User: How can a nanobody grip a patch of helix and strand where acidic side chains, small hydrophobic ones and exposed backbone lie side by side? The target is a molybdopterin biosynthesis protein from Mycobacteriaceae, possibly just one domain of it.

Target sequence: MVADGNPVGEALHDAVNAGVDVIITSGGTGISPTDTTPEHTVAVLDYVIPGLADAIRRSGLPKVPTSVLSRGVCGVAGRTLIINLPGSPGGVRDGLGVLADVLDHALEQIAGGDHPR

Starting nanobody: QVQLQESGGGLVQAGGSLRLSCAASGTISISYRLGWYRQAPGKEREFVAAINYYGRAKYADSVKGRFTISRDNAKNTVYLQMNSLKPEDTAVYYCAVLRPLEGGSYEVLYWGQGTQVTVSS

Computed backbone of the complex, before any changes:
Amino acid sequence: MVADGNPVGEALHDAVNAGVDVIITSGGTGISPTDTTPEHTVAVLDYVIPGLADAIRRSGLPKVPTSVLSRGVCGVAGRTLIINLPGSPGGVRDGLGVLADVLDHALEQIAGGDHPR
Amino acid sequence: QVQLQESGGGLVQAGGSLRLSCAASGTISISYRLGWYRQAPGKEREFVAAINYYGRAKYADSVKGRFTISRDNAKNTVYLQMNSLKPEDTAVYYCAVLRPLEGGSYEVLYWGQGTQVTVSS
């Protein structure tokens, strides 16, 4: 844990400046005091996509009822889509399944809304 | 509790430059932005610029290319470099702490006291 900038937040910021299309994080999204990935993600985002984050956390239901405790966020920074996934392998798999259904469309919207291609 | 103190305002000729500073005391969430608003006589307070913790900035169209926002996280200070000033930039400039909202707009959590900028022709 770095006092003057979190490594997650710095990595997100650097990747956004590099112009990558998608950043996916895993872990740090629970309710523990050390789970700070959502706060560092919001620090970088221009805006959030609440429905996507909700879909990801709900993708564990009903088999993983604790999935609703995830504080993960999704959003856009510049031309980059950023997705917080939970730390568990099952949560990652389920979240990637949700993302797969919308990814191409989301990237097209961001490209049209950010800069002409 | 956060307190914001602006400095650097004054009187300047059109075409000139000023640099505003705003020192923040207290703890500010890394997810909040620091920013500047201004209020000209007889007008509503309007957004000027905001900057996130990692340095990405957003500007009002009326100031793009002329104003630059920056921050020094070690000093908990935000700056506004104002170049090519015009009489229409005359206003009280307010420092602000901003919480981002879902749609990309901001909620202002704390306001500074304001500093007068006057641009004479």

Advisor: It has to cover the hydrophobic spots while replacing the hydrogen bonds that polar groups give up with water. Every structure and change in binding here is computed, and none is measured. Numbering runs sequentially along each chain, without an antibody scheme. Each round is compared with the parent, the best design so far.

User: Estimate whether Ile30→Leu with Tyr54→Gln improves, impairs or maintains binding.

Advisor: The pair likely impairs it severely. In the parent, CDR1's Ile30 rests against target His40 and Ala43. CDR2's Tyr54 lies against target Gly9, Glu10, His13, Ala43 and Val44, hydrogen-bonds to the backbone of Asn6, and uses its own backbone to bond to His13. The variant cannot be placed reliably. Losing that broad ring is a plausible cause, but the two edits are not separated.

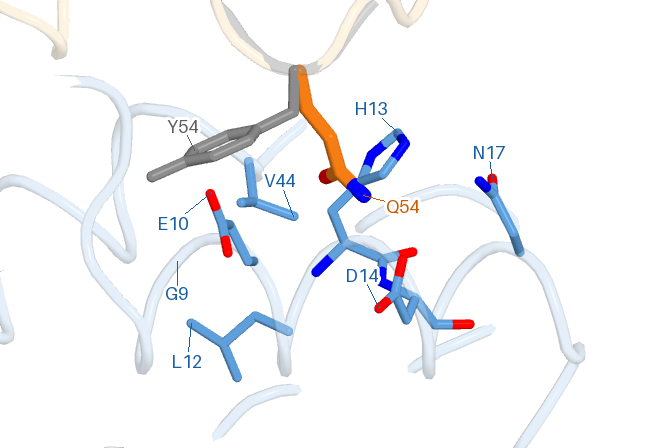
Tyr54→Gln, laid onto the parent's pose near target Gly9, Glu10, His13 and Val44, with the old side chain gray, the new one orange and target residues blue. In every panel, a dashed line is a polar contact in that particular model; the discussion ignores those that don't recur across predictions.

User: How does Tyr54→Phe alone alter the interaction?

Advisor: The predicted interaction is diminished. Phenylalanine keeps the ring but lacks the hydroxyl that bonds to target Asn6. No dependable pose emerges, so the new contacts are unknown, but the result suggests that the hydroxyl matters.

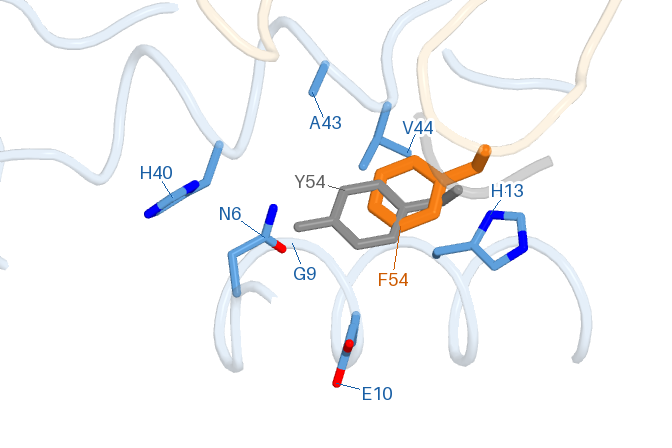
Tyr54→Phe among target Asn6, Gly9, Glu10, His13 and His40.

User: Does Arg33→His with Tyr54→Gln make it bind better?

Advisor: No, it is predicted to bind far worse. The parent's Arg33, in CDR1, hydrogen-bonds to the backbone of target Val42, Ala43 and Leu45. Histidine has less reach, glutamine removes the ring at 54, and the binder's placement becomes uncertain. Both heavy losses so far share Gln54, so this says little about His33 itself.

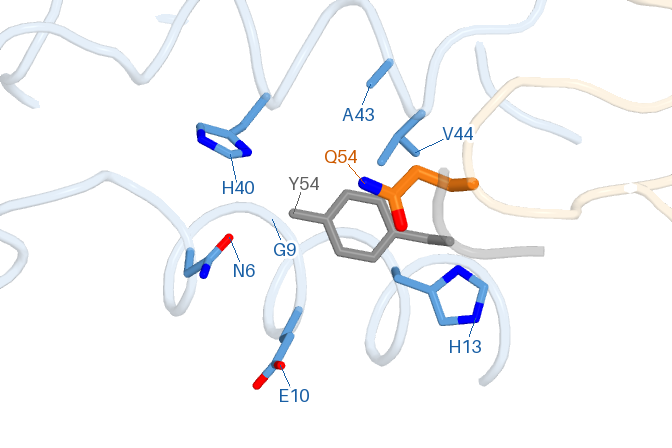
Tyr54→Gln beside target Asn6, His13, Ala43 and Val44.

User: Is Ser31→His with Gly104→Leu a gain or a loss?

Advisor: Seemingly a loss, going by the prediction. Ser31 contacts target Val42, and histidine adds Ala43. In CDR3, Gly104 only grazes target Asp46 and Tyr47, whereas leucine settles against Tyr47. Meanwhile the binder's Glu102 loses target Val48. The added bulk may displace the loop, though neither edit can be blamed alone.

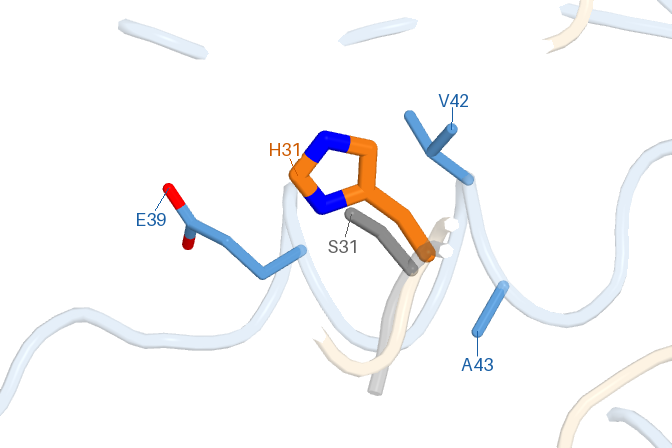
Ser31→His next to target Glu39, Val42 and Ala43.

User: Predict the effect of Ile30→Phe on complex formation.

Advisor: It is predicted to leave complex formation essentially unaffected. Isoleucine contacts target His40 and Ala43, while the ring contacts Glu39 and His40. Trading one neighbour for another suggests a spot with room for bulk but no reward for it.

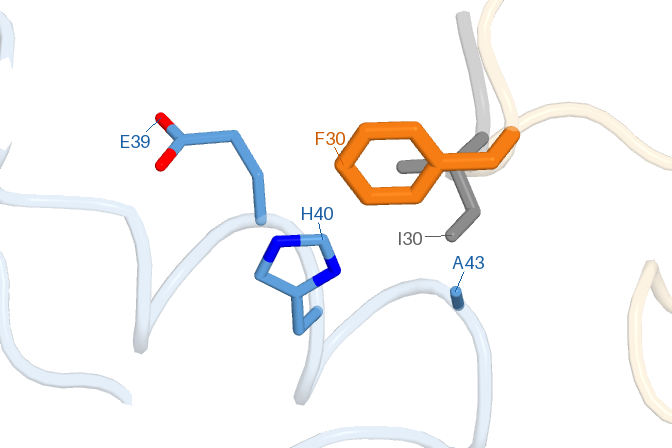
Ile30→Phe by target Glu39, His40 and Ala43.

User: Would Tyr54→Leu with Gly104→Arg outcompete the parent?

Advisor: No, it is expected to lose by a wide margin. Leucine offers neither tyrosine's flat face against the target helices nor its hydroxyl. Arginine might in principle pair with target Asp46, but there is no trustworthy pose to show that. The loss fits the earlier edits at 54, although Arg104 could contribute.

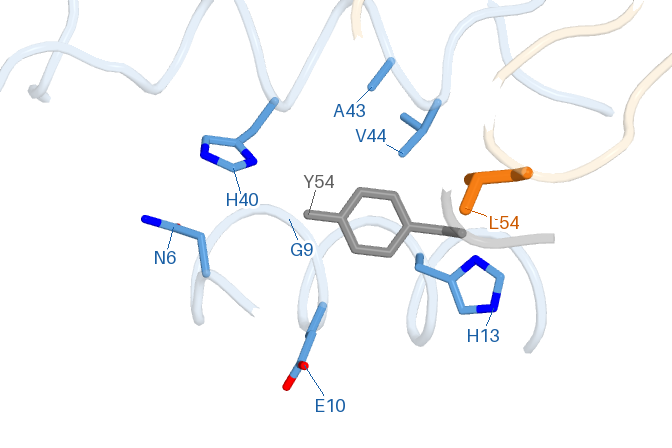
Tyr54→Leu amid target Gly9, Glu10, His13, Ala43 and Val44.

User: Estimate what Arg56→Lys with Gly103→Ile does to binding.

Advisor: They likely impair it. CDR2's Arg56 forms a salt bridge with target Asp46, while Gly103 only brushes target Tyr47. Lysine keeps the charge but lacks arginine's flat, branched set of hydrogen-bond donors, and isoleucine restricts a flexible loop. Either could be responsible, and the pose is too uncertain to tell.

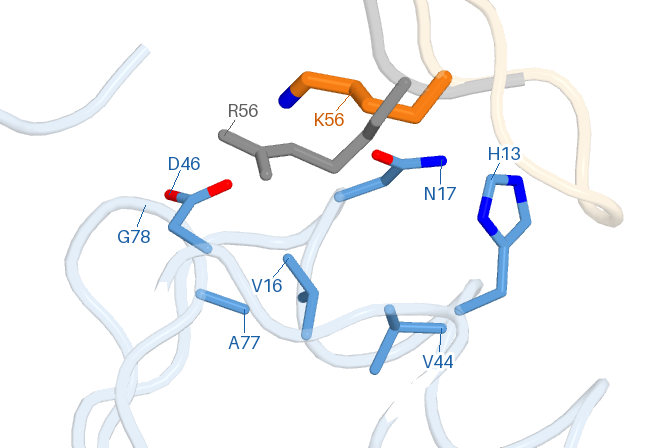
Arg56→Lys near target Val16, Asn17, Val44 and Asp46.

User: State how Tyr53→Asn alters the interaction.

Advisor: It is diminished in the prediction. The binder's Tyr53 leans on target Asp4, and with asparagine the complex has no convincing arrangement. The ring may help through that contact or by shaping CDR2 beside Tyr54.

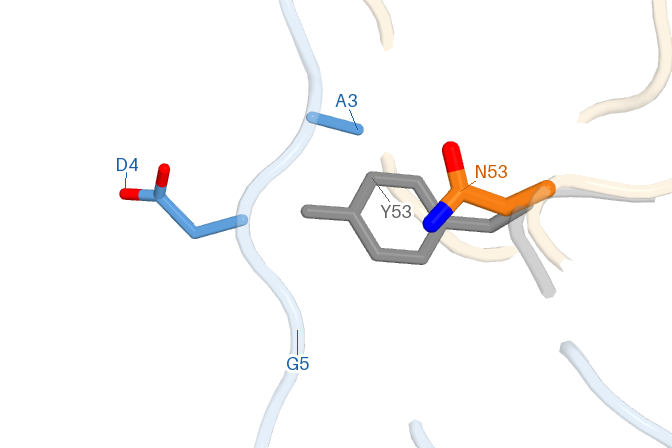
Tyr53→Asn alongside target Ala3, Asp4 and Gly5.

User: Do Ile30→Ser and Ser31→Leu together make it bind better?

Advisor: No, predicted binding stays about the same. Ser30 only skims the target, but Leu31 moves from serine's contact with target Val42 onto Glu39 and His40. The binder's Arg56 gains a hydrogen bond to the target's Val44 backbone, while Arg33 loses its bond to target Val42 and Tyr54 loses touch with target Ala43. Leucine may take over the coverage that isoleucine provided.

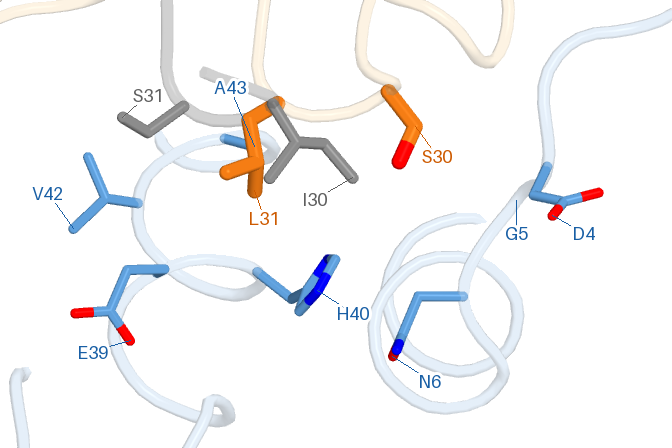
Ile30→Ser and Ser31→Leu around target Glu39, His40, Val42 and Ala43.

User: Is Glu102→Asp with Gly104→Asp a gain or a loss?

Advisor: Seemingly a loss in modelled binding. Glu102 spans target Val48 and Pro50, but the shorter aspartate reaches only Pro50, and Asp104 hardly meets target Tyr47. The binder's Ser31 and Pro100 pick up target Glu39 and Val42, respectively. However, the hydrogen bonds from Arg33 to target Ala43 and from Tyr54 to target His13 disappear. Those losses may outweigh the new packing, with neither edit singled out.

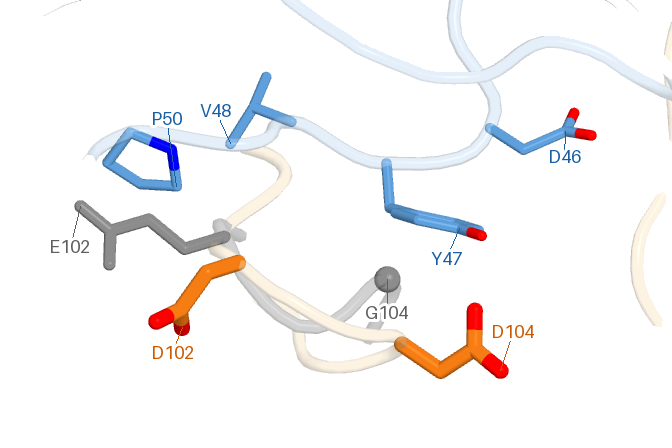
Glu102→Asp and Gly104→Asp along target Asp46, Tyr47, Val48 and Pro50.

User: Predict the outcome of Glu102→Tyr.

Advisor: Complex formation is predicted to be about unchanged. Tyrosine covers target Val48 and Pro50 as glutamate does, and adds a main-chain hydrogen bond with Val48 without evident benefit. Reach may matter more than charge here, which would also fit the aspartate result.

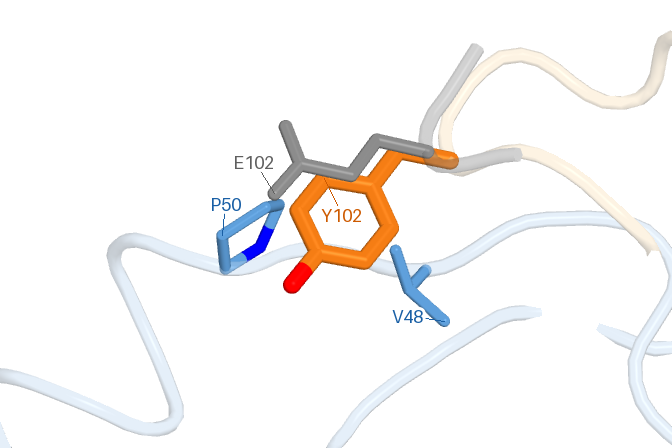
Glu102→Tyr at target Val48 and Pro50.

User: Would Ile30→Val outcompete the parent?

Advisor: Yes, the prediction is that it would, and it becomes the new parent. The smaller side chain shifts from target His40 and Ala43 to Glu39 and His40, and the binder's Thr27 gains a contact with target Met1. Valine may let CDR1 sit more comfortably. Phenylalanine reaches the same two residues without a gain, so those contacts alone do not explain it.

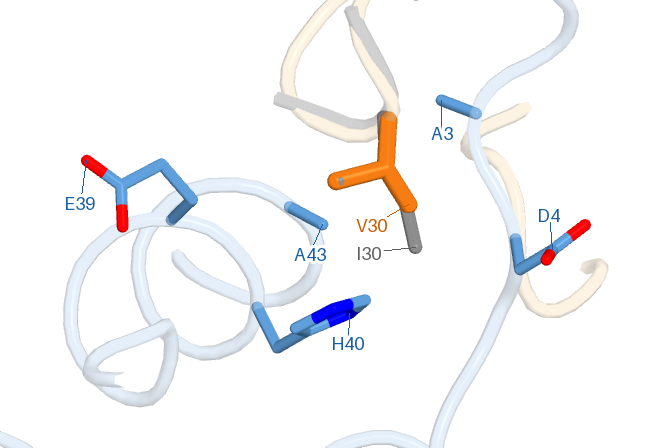
Ile30→Val close to target Glu39, His40 and Ala43.

User: Estimate whether Arg33→His with Pro100→Val improves, impairs or maintains binding.

Advisor: The pair likely improves it, and both edits join Val30 in the parent. Of arginine's three hydrogen bonds to the target backbone, His33 keeps only the one to Ala43. In CDR3, proline scarcely reaches target Val42, whereas Val100 nestles against Val42 and Tyr47. The binder's Ser31 gains target Glu39, while Thr27 and Tyr53 release the target's N-terminal stretch. Better hydrophobic packing may pay for the lost bonds, though the credit belongs to the pair. His33 is evidently acceptable here, which points further to Gln54 in its earlier pairing.

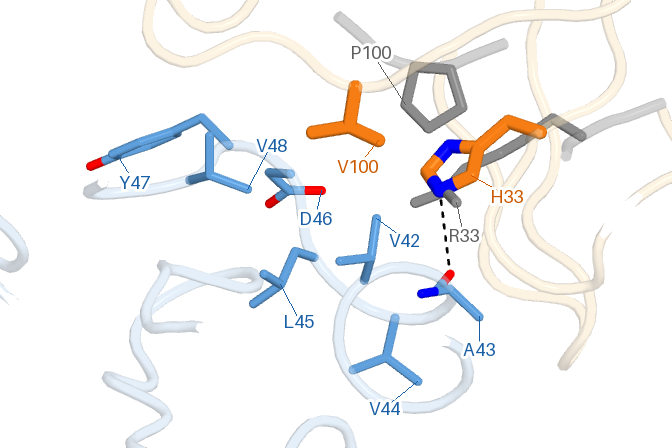
Arg33→His and Pro100→Val facing target Val42, Ala43, Leu45 and Tyr47.

User: How do Ser29→Lys and Val30→Asn alter the interaction?

Advisor: The computed interaction is greatly diminished. Ser29 lightly touches target Glu39, but lysine finds no lasting partner despite its opposite charge. Asn30 gives up valine's hold on target Glu39 and His40 and merely grazes Asp4 and Ala43. Although Val100 gains target Asp46, the binder's His33 and Asn52 both lose their hydrogen bonds to the target's Ala43 backbone. Unlike the Ser30 variant, this one has no Leu31 to compensate, so a loosened CDR1 may disturb the centre of the interface.

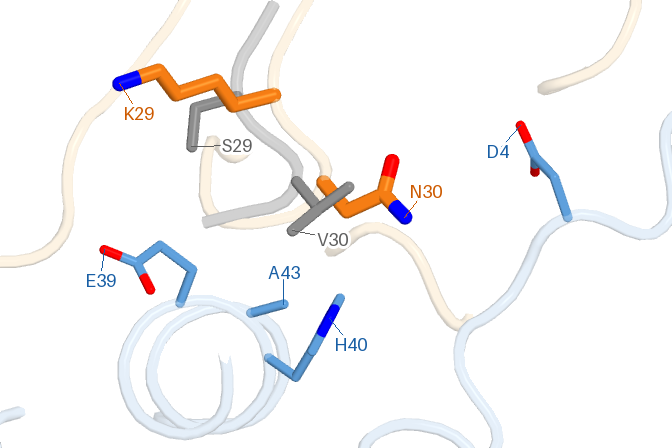
Ser29→Lys and Val30→Asn near target Asp4, Glu39, His40 and Ala43.

User: Does Gly103→Ile with Gly104→Asp make it bind better?

Advisor: Yes, predicted binding goes up, and both edits enter the parent. Gly103 has no steady contact, while isoleucine lightly meets target Asp46 and Tyr47. Asp104 turns glycine's faint touch into packing against Tyr47, despite lying near the like charge of Asp46. The binder's Val100 also gains target Leu45. Replacing two glycines may steady the loop. Each edit appeared earlier in a losing pair on a different parent, so context seems to matter.

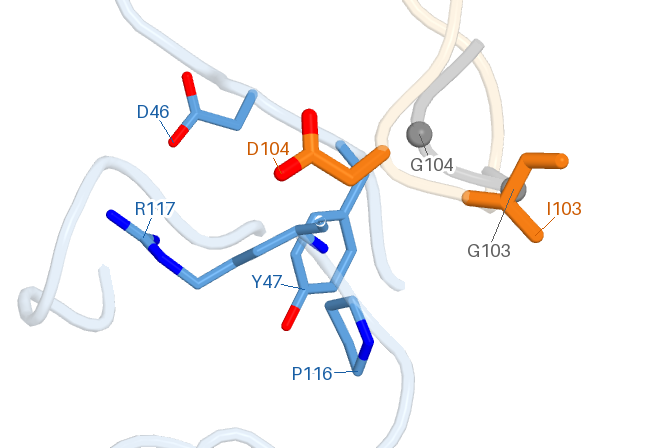
Gly103→Ile and Gly104→Asp by target Asp46, Tyr47, Pro116 and Arg117.

User: On this parent, is Tyr54→Phe a gain or a loss?

Advisor: Seemingly a loss in predicted binding. Phenylalanine retains the ring's packing and the backbone bond to target His13, but loses the hydrogen bond that tyrosine now makes to target His40. The binder's Lys58 also stops packing against target Asp46. With the ring's contacts intact, the missing hydroxyl is the likeliest explanation.

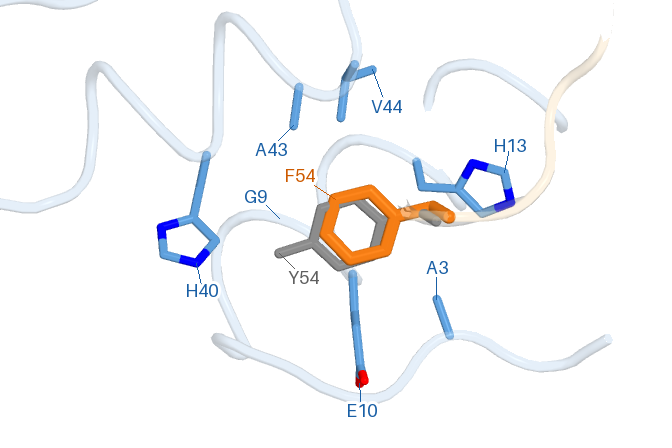
Tyr54→Phe among target Gly9, Glu10, His13, His40 and Val44.

User: Which design comes out best, and what does this target want?

Advisor: The best carries Ile30→Val, Arg33→His, Pro100→Val, Gly103→Ile and Gly104→Asp. It is predicted to bind far better than the start, with a confidently modelled interface.

Final nanobody: QVQLQESGGGLVQAGGSLRLSCAASGTISVSYHLGWYRQAPGKEREFVAAINYYGRAKYADSVKGRFTISRDNAKNTVYLQMNSLKPEDTAVYYCAVLRVLEIDSYEVLYWGQGTQVTVSS

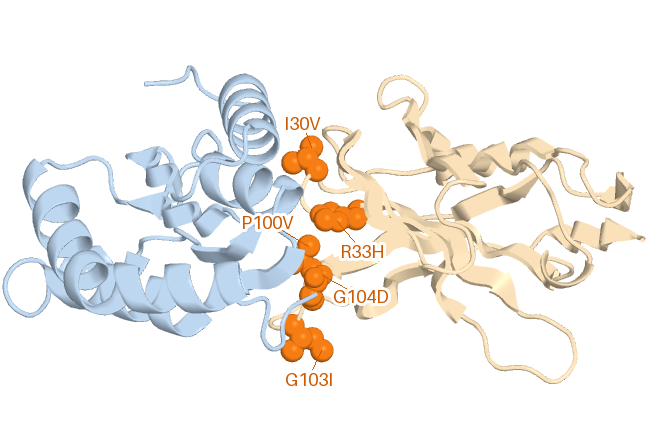
The whole final complex, with the target pale blue, the binder pale orange and side chains that differ from the start as orange spheres.

The predictions favor tyrosine at binder position 54 above all, with its ring against the target helices and its hydroxyl free to hydrogen-bond. Every variant replacing it fares worse. His33 and Asn52 supply hydrogen bonds to the target's Ala43 backbone, while Arg56 and Lys58 meet target Asp46 with positive charge.

Around that core, they favor compact hydrophobic side chains: valine at 30 against target Glu39 and His40, and valine at 100, introduced with His33, against target Val42, Leu45 and Tyr47. The binder's Leu101 pairs its backbone with target Val48, position 102 seems to suit a longer side chain reaching target Pro50, and Ile103 with Asp104 is favored as a pair beside target Tyr47.

They argue against a small polar residue at 30 without compensating packing, against asparagine at 53 in the starting design, and against edits that cost the hydrogen bonds to target Ala43. Added bulk or a complementary charge is not enough by itself to earn a predicted gain.